# Reading the interface between a nanobody and RuvA

The target is RuvA from a Marinimicrobia bacterium, a subunit of the complex that drives branch migration at Holliday junctions.

Target sequence: MIESIKGILNKKDPTLAIIDVGGIRLGVNITLSTYEKLGDIDASIELLTYLNVREDIMELYGFFDSSERYLFKQLTSVNGIGPKSALNILSGTSPNSFKKNIINGDIGSLTSIPGIGTKTAKRIIIELKDKFIDGGETVDLGFQLDSNEKDTIDDVVKVLLSLGYNRNLIDKAVSKIATKEVLKDDLENIIKMTLKKL

The site lies near the C-terminus, on helical stretches within Asp151 to Leu163 and Leu183 to Leu195, along with loop residues Gly164, Asp185 and Asp186. It mixes hydrophobic side chains with acids and lysines. The binder is a nanobody, whose three binding loops are CDR1, CDR2 and CDR3.

Starting nanobody sequence: QVQLVESGGGLVQAGGSLRLSCTASGYTFRILLMAWYRQAPGKERELVAAILFLGGTNYADSVKGRFTISRDNTKNTVSLQMDSLKPEDTAVYYCNALALPKGRRRLYDFWGQGTQVTVSS

A model of the two together, with the target as the first chain:
Amino acid sequence: MIESIKGILNKKDPTLAIIDVGGIRLGVNITLSTYEKLGDIDASIELLTYLNVREDIMELYGFFDSSERYLFKQLTSVNGIGPKSALNILSGTSPNSFKKNIINGDIGSLTSIPGIGTKTAKRIIIELKDKFIDGGETVDLGFQLDSNEKDTIDDVVKVLLSLGYNRNLIDKAVSKIATKEVLKDDLENIIKMTLKKL
Amino acid sequence: QVQLVESGGGLVQAGGSLRLSCTASGYTFRILLMAWYRQAPGKERELVAAILFLGGTNYADSVKGRFTISRDNTKNTVSLQMDSLKPEDTAVYYCNALALPKGRRRLYDFWGQGTQVTVSS
Repeated sequence: MIESIKGILNKKDPTLAIIDVGGIRLGVNITLSTYEKLGDIDASIELLTYLNVREDIMELYGFFDSSERYLFKQLTSVNGIGPKSALNILSGTSPNSFKKNIINGDIGSLTSIPGIGTKTAKRIIIELKDKFIDGGETVDLGFQLDSNEKDTIDDVVKVLLSLGYNRNLIDKAVSKIATKEVLKDDLENIIKMTLKKL
Repeated sequence: QVQLVESGGGLVQAGGSLRLSCTASGYTFRILLMAWYRQAPGKERELVAAILFLGGTNYADSVKGRFTISRDNTKNTVSLQMDSLKPEDTAVYYCNALALPKGRRRLYDFWGQGTQVTVSS
């Protein structure tokens, strides 16, 4: 898994950035929003990433912030939405507008995006609406969290913050141990497992 | 309902020592962490020291080497030994516990009423 890349911006287009990392030039697929936030050519930049690996392709996707990457991951989890479609959706609207349109069930806003038909728009709304109503971002674990699982993570974080650990370190440790099975364990055991990864 | 009762505060001269104590009583709880916080006038409440039931302690940088937190699991008591006290240690000190009530899966926060510590120069 590649969390992020840091390097020198070699080239930028509205859909692609080329980042030089120690002599390796990586093509990174980006949204329009990320493009507008890129600095000048030759500046040092860091992008959060998602690596898409299929039998016949390997593609790197880049995001300026974790909110945009979160929405990208949620969109690609919807059957019928691939990474390129997810980028197009995110380039056509702001993250907040997108969340609002999903919560309100606004099919028209989604179908205005090229390549998104009524069937796909309805599927996006059905699968994502409850996620966006229930709250904001939590630790990105690569799977959907129910309310009990979110509560468990919040309690683990609360204990470890009280022990003086940095929030970013806690999030990384949680992401290393958290699974659907682990999050059903006793809180004390989850804290023990998380402490071992700090 | 769990009650936390602090004791051991008071007035002490700079360079002196105090020992704070906090006892949890009430319903049956599994206590996971006990801590001391302090709040000086006009400032936000800050963590001073914490002790995990599983082992492990943490201290604010400003008190490391001067304060020692300890816990007596048999009495549900946490203590804070405060040595080499400075005027900037003057605050109301609050006991805190993070505990799981019987039959529940969420942590609950419990707070004492606080005990005044005043360090004169």

Numbering runs sequentially along each chain and follows no antibody scheme. Every structure and binding effect here is a computational prediction, with no experimental measurement behind it. Each design is made from, and compared with, the best one so far, called the reference. Edits are always in the nanobody, and target residues are identified as such.

## 1. Positions 98 and 100

What happens when CDR3 takes both Leu98 to Arg and Leu100 to Phe?

The pair is expected to hurt, so the starting design remains the reference. Leu98 packs against target Lys158 and Val159. Arginine keeps the Lys158 contact and hydrogen-bonds to that residue's backbone and to target Ser162, but leaves Val159. Phe100 loses the leucine's contact with target Leu187, and the pose shifts. The new polar bonds may not repay the lost hydrophobic packing.

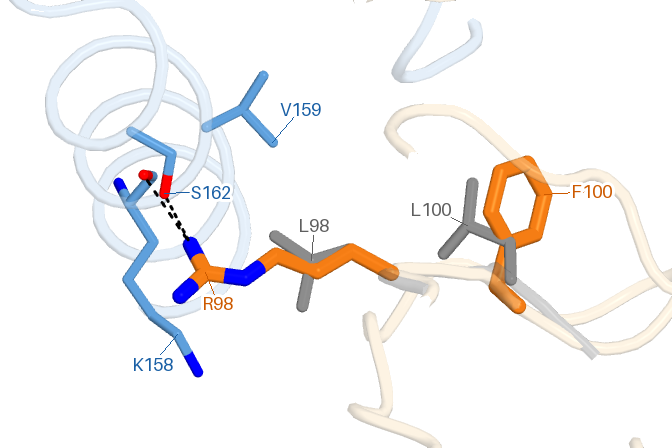
Leu98 to Arg and Leu100 to Phe near target Lys158, Val159 and Ser162, with old side chains gray, new ones orange and target residues blue. Dashes in these pictures mark polar contacts in a single prediction; the text follows the consensus of the predictions, so the two can differ.

## 2. Positions 52 and 54

How does CDR2 respond to Leu52 to Asn together with Leu54 to Met?

The result is a predicted loss, and neither edit is kept. Asn52 still lies against target Leu163, but offers a polar amide where leucine offered hydrocarbon. Met54 keeps target Lys192 and exchanges Glu188 for Leu195, while the nanobody's Asn58 loses its hydrogen bond to the target's Leu163 backbone. A poorer match around Leu163 is one possible cause.

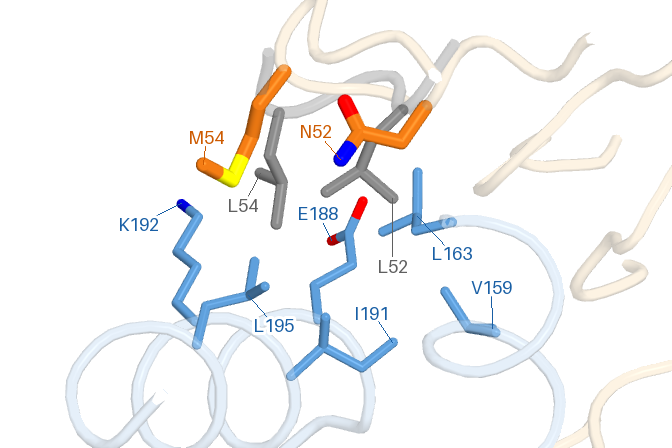
Leu52 to Asn and Leu54 to Met, with target Leu163, Glu188, Lys192 and Leu195.

## 3. Position 105

What does Arg105 to Lys do in CDR3?

Predicted binding is about the same, and arginine stays. In this reference it only grazes target Asp155 and Leu183, and lysine grazes Asp155. With the charge preserved and little contact at stake, a neutral result makes sense.

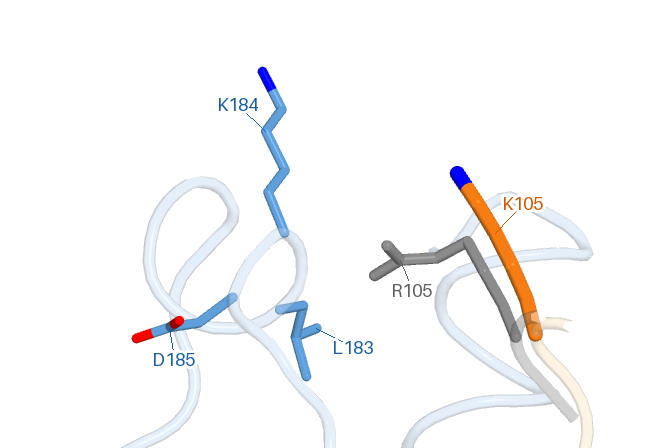
Arg105 to Lys beside target Leu183, Lys184 and Asp185.

## 4. Position 58

What follows from Asn58 to Leu in CDR2?

This edit is expected to hurt badly and is dropped. Asn58 both packs on target Leu163 and hydrogen-bonds to its backbone. Leucine is similar in size, but its side chain cannot make that bond, and the design has no reliable docked position. The amide probably helps anchor the loop.

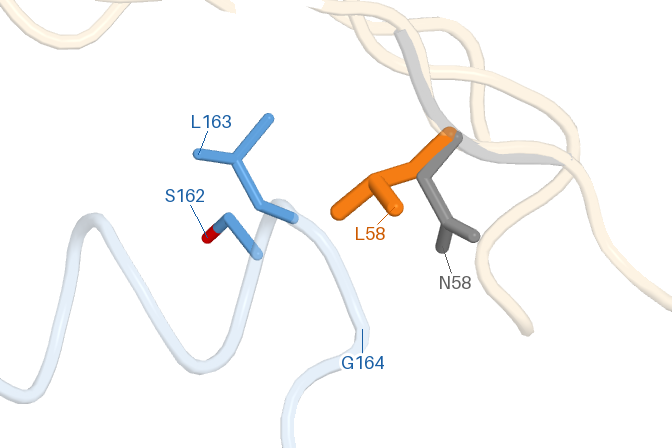
Asn58 to Leu on the earlier pose, near target Ser162, Leu163 and Gly164.

## 5. Positions 54 and 107

What is the effect of Leu54 to Glu in CDR2 with Leu107 to Asp in CDR3?

A large predicted loss leaves the reference unchanged. Leu54 rests on target Glu188 and Lys192. Leu107 rests on target Asp155 and Leu187, and its backbone hydrogen-bonds to Asp155. The edited design cannot be placed with confidence. Each edit puts an acid beside a target acid, so repulsion and lost packing are plausible causes.

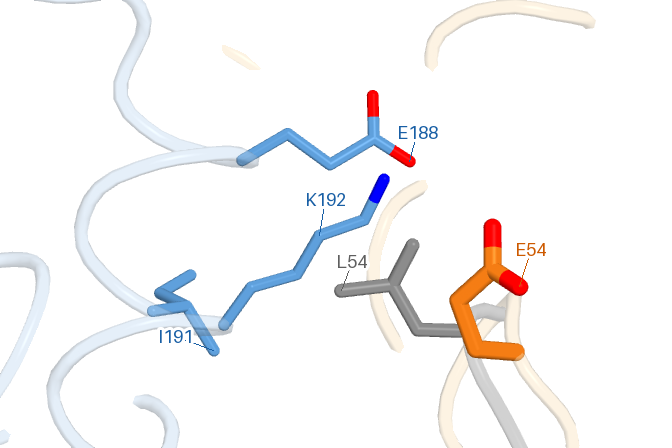
Leu54 to Glu on the earlier pose, near target Glu188, Ile191 and Lys192.

## 6. Position 109

How does Asp109 to Asn in CDR3 fare?

Little change is predicted, and the edit is not adopted. The aspartate's salt bridge to target Lys158 gives way to a glancing contact. That bridge seems to add little in this geometry, perhaps because water competes for both charges.

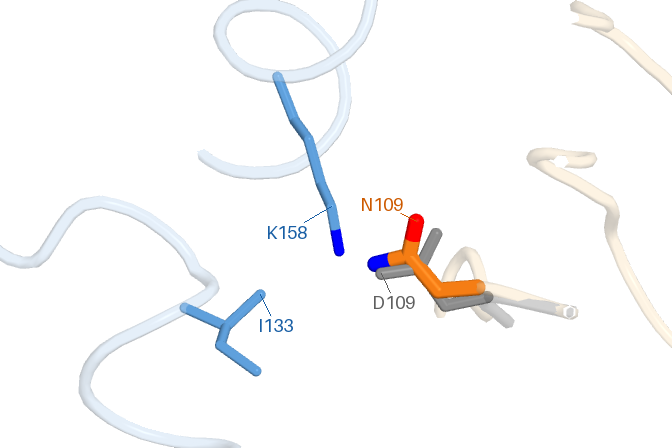
Asp109 to Asn, with target Ile133 and Lys158.

## 7. Position 109

And what about Asp109 to Glu?

Glutamate is expected to help, and this design becomes the reference. It keeps the salt bridge to target Lys158 and also packs against that lysine. In CDR1, Arg30 gains a salt bridge to target Asp186. Since removing the charge made little difference, the benefit may come from the longer side chain's reach and fit.

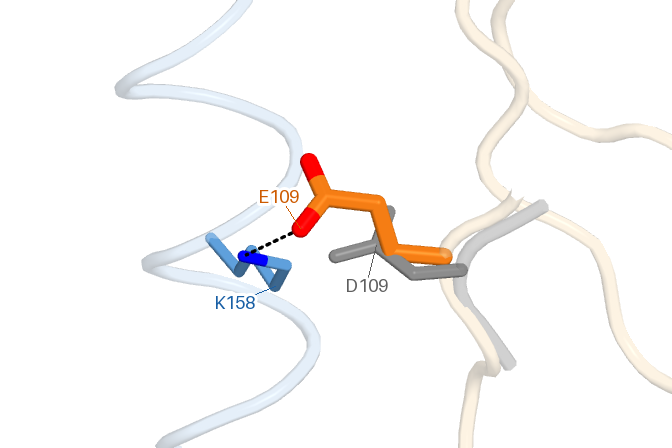
Asp109 to Glu beside target Lys158.

## 8. Position 106

What comes of Arg106 to Thr in CDR3?

The edit brings a predicted loss, so arginine is retained. Arg106 packs on target Asp151 and forms salt bridges with Asp151 and Asp155, whereas threonine merely brushes Asp155. These acids sit a helical turn apart and appear to favor a long, positive side chain that spans them.

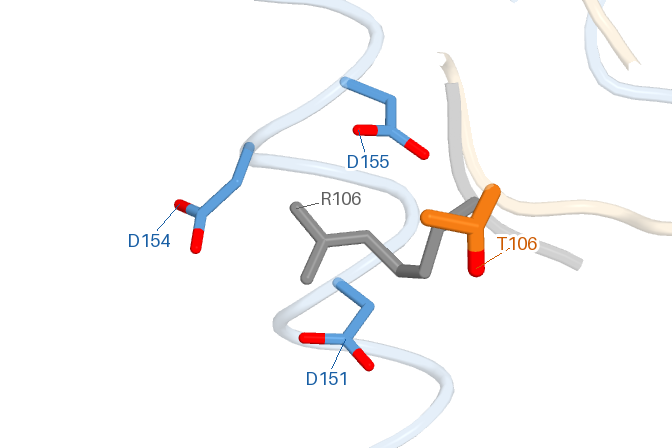
Arg106 to Thr near target Asp151, Asp154 and Asp155.

## 9. Positions 33 and 105

How do Leu33 to Pro in CDR1 and Arg105 to Ile in CDR3 work together?

They are expected to hurt severely, and both are discarded. Leu33 packs on target Ser162 and Leu163, while Arg105 scarcely meets target Asp155. No dependable pose emerges after the edits. Proline could remove packing and distort the backbone, but the pairing leaves its share of the loss uncertain.

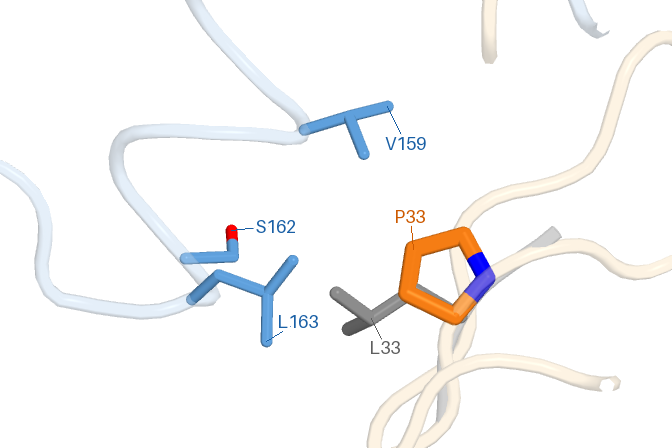
Leu33 to Pro on the earlier pose, near target Val159, Ser162 and Leu163.

## 10. Positions 57 and 98

What results from Thr57 to Glu in CDR2 plus Leu98 to Ile in CDR3?

The predicted loss is large, and the reference stands. Neither residue at 57 makes lasting contact with the target, and Ile98 packs on target Lys158 and Val159 as leucine does. The nanobody's Ala50 and Arg106 even gain packing, on target Leu163 and Asp155 respectively. These contacts do not explain the outcome.

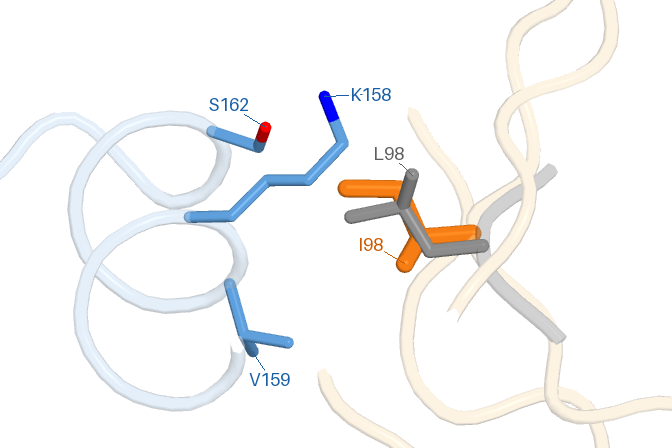
Leu98 to Ile beside target Lys158, Val159 and Ser162.

## 11. Positions 50 and 106

Where do Ala50 to Gln in CDR2 and Arg106 to His in CDR3 lead?

They lead to a large predicted loss and are set aside. Ala50 lightly touches target Ser162, and Arg106 bridges target Asp151 and Asp155. The new design's placement is uncertain. Histidine, shorter and mostly neutral, probably serves those acids poorly, as threonine seems to, and glutamine may add crowding.

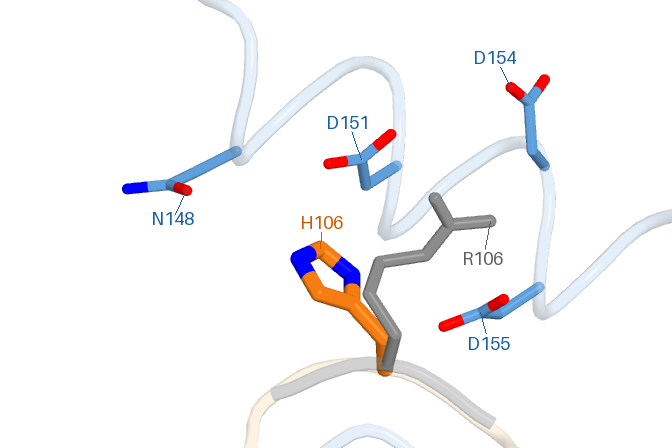
Arg106 to His near target Asn148, Asp151, Asp154 and Asp155.

## 12. Positions 53 and 104

What happens with Phe53 to Trp in CDR2 and Arg104 to Ser in CDR3?

This predicted gain makes a new reference, with both edits carried forward. Phe53 has no stable target contact, but tryptophan packs against target Glu188, Ile191 and Lys192. The nanobody's Leu54 gives up target Glu188 and Ile191, and Arg30 loses its bridge to target Asp186. Position 104 has no steady contact before or after. The broad indole ring suits a patch of isoleucine and side-chain stems, making it the likelier contributor, though it is not tested alone.

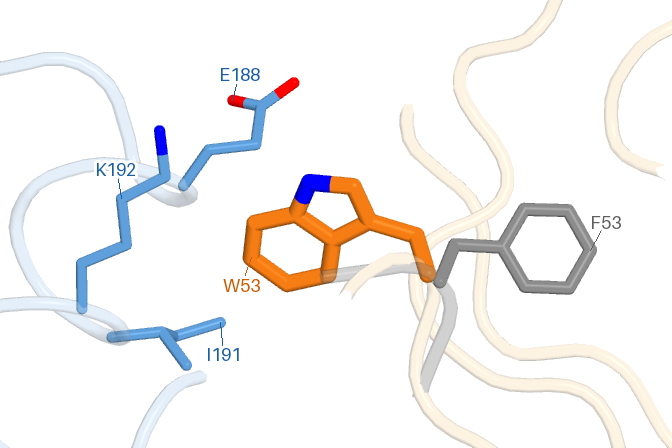
Phe53 to Trp beside target Glu188, Ile191 and Lys192.

## 13. Positions 32 and 56

What do Leu32 to Pro in CDR1 and Gly56 to Asn in CDR2 do?

Together they are expected to help, and both enter the reference. Leu32 packs on target Leu187 and Glu188, whereas proline only skims Glu188. Position 56 stays in faint contact with target Leu163, and the nanobody's Arg30 regains its salt bridge to target Asp186. Proline might hold CDR1 in a useful shape, but the contacts do not settle which edit matters.

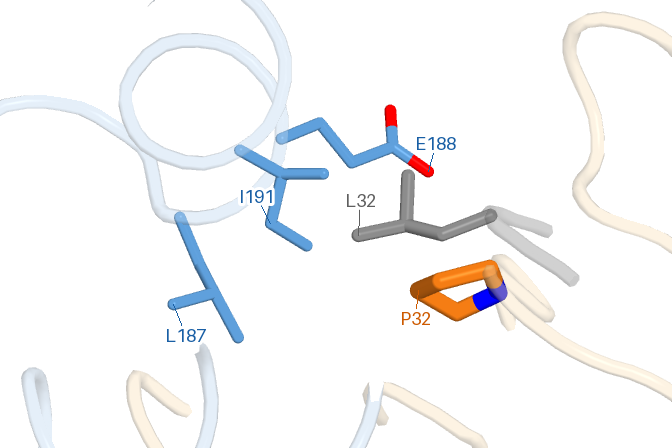
Leu32 to Pro near target Leu187, Glu188 and Ile191.

## 14. Position 52

How does Leu52 to Val in CDR2 compare?

It is predicted to be roughly neutral, so leucine remains. Valine still packs on target Leu163. The nanobody's Leu33 moves from target Leu163 to Val159, and Trp53 loses its packing on target Lys192. A smaller hydrophobic residue seems adequate here.

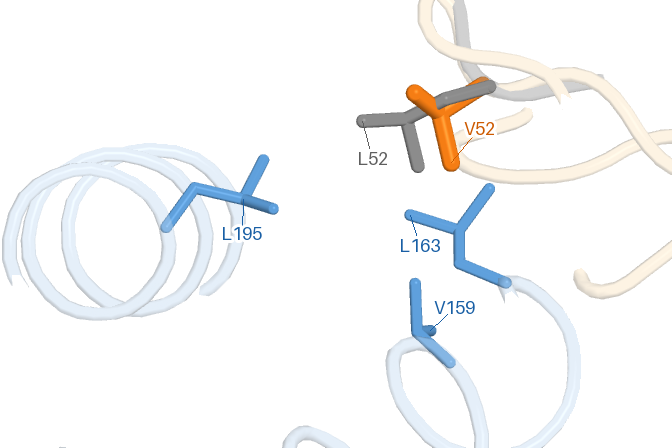
Leu52 to Val, with target Val159, Leu163 and Leu195.

## 15. Positions 100 and 105

What follows when CDR3 takes Leu100 to Asp and Arg105 to Phe?

Both are left out after a large predicted loss. Asp100 loses the leucine's packing on target Leu187. In this reference, Arg105 hydrogen-bonds to the backbone of target Leu183, Lys184 and Asp185. Phenylalanine's ring cannot do so, and only brushes target Asp155 and Asp186. Either lost interaction could matter.

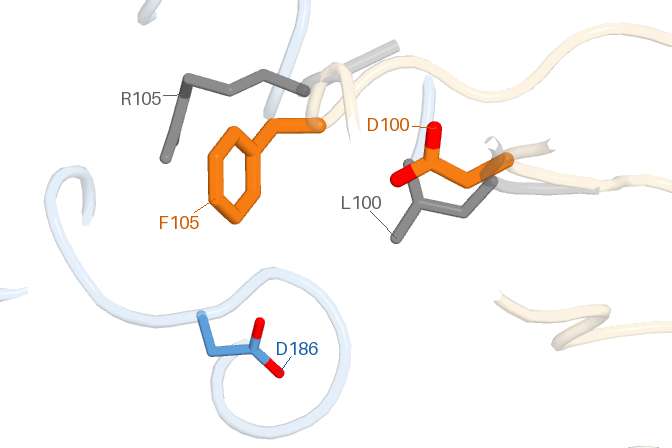
Leu100 to Asp and Arg105 to Phe, with target Asp186.

## The resulting nanobody

The best design overall is design 13, which carries Leu32 to Pro, Phe53 to Trp, Gly56 to Asn, Arg104 to Ser and Asp109 to Glu. It shows a large predicted gain over the start, and its interface is modelled with confidence.

Final nanobody sequence: QVQLVESGGGLVQAGGSLRLSCTASGYTFRIPLMAWYRQAPGKERELVAAILWLGNTNYADSVKGRFTISRDNTKNTVSLQMDSLKPEDTAVYYCNALALPKGSRRLYEFWGQGTQVTVSS

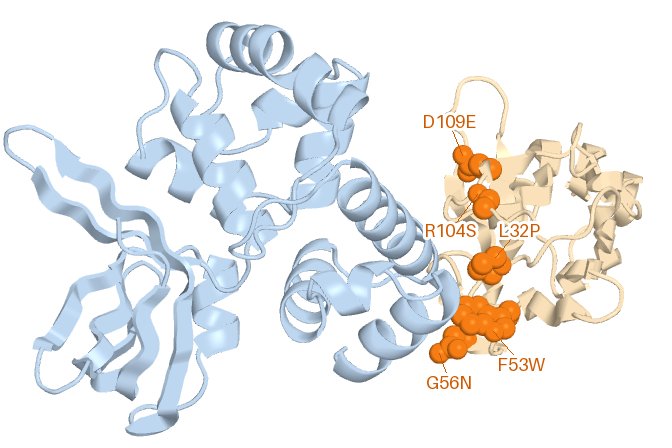
The final complex, with the target pale blue, the nanobody pale orange and side chains that differ from the start as orange spheres.

## What this target wants from a binder

The predictions favor hydrophobic cover for the target's nonpolar residues: nanobody Leu33 and Leu52 (or valine at 52) on Leu163, Leu98 on Val159, and Leu100 and Leu107 on Leu187. The large ring of Trp53 covers target Ile191 and its neighbors, with Leu54 alongside on target Lys192.

Around that packing, they favor well-placed polar groups. The nanobody's Asn58 bonds to the target backbone, at Ser162 in the final model, and Arg105 to the backbone from Leu183 to Asp185. Arg106 pairs with target Asp151 and Asp155, Arg30 with target Asp186 and Glu188, and Glu109 with target Lys158.

The clearest things to avoid are replacing the amide at 58 with leucine and trading Arg106 for a short, uncharged residue. Paired edits also caution against charges in place of the packing leucines, proline at 33, and Glu57 combined with Ile98, although none of those pairs reveals an individual cause.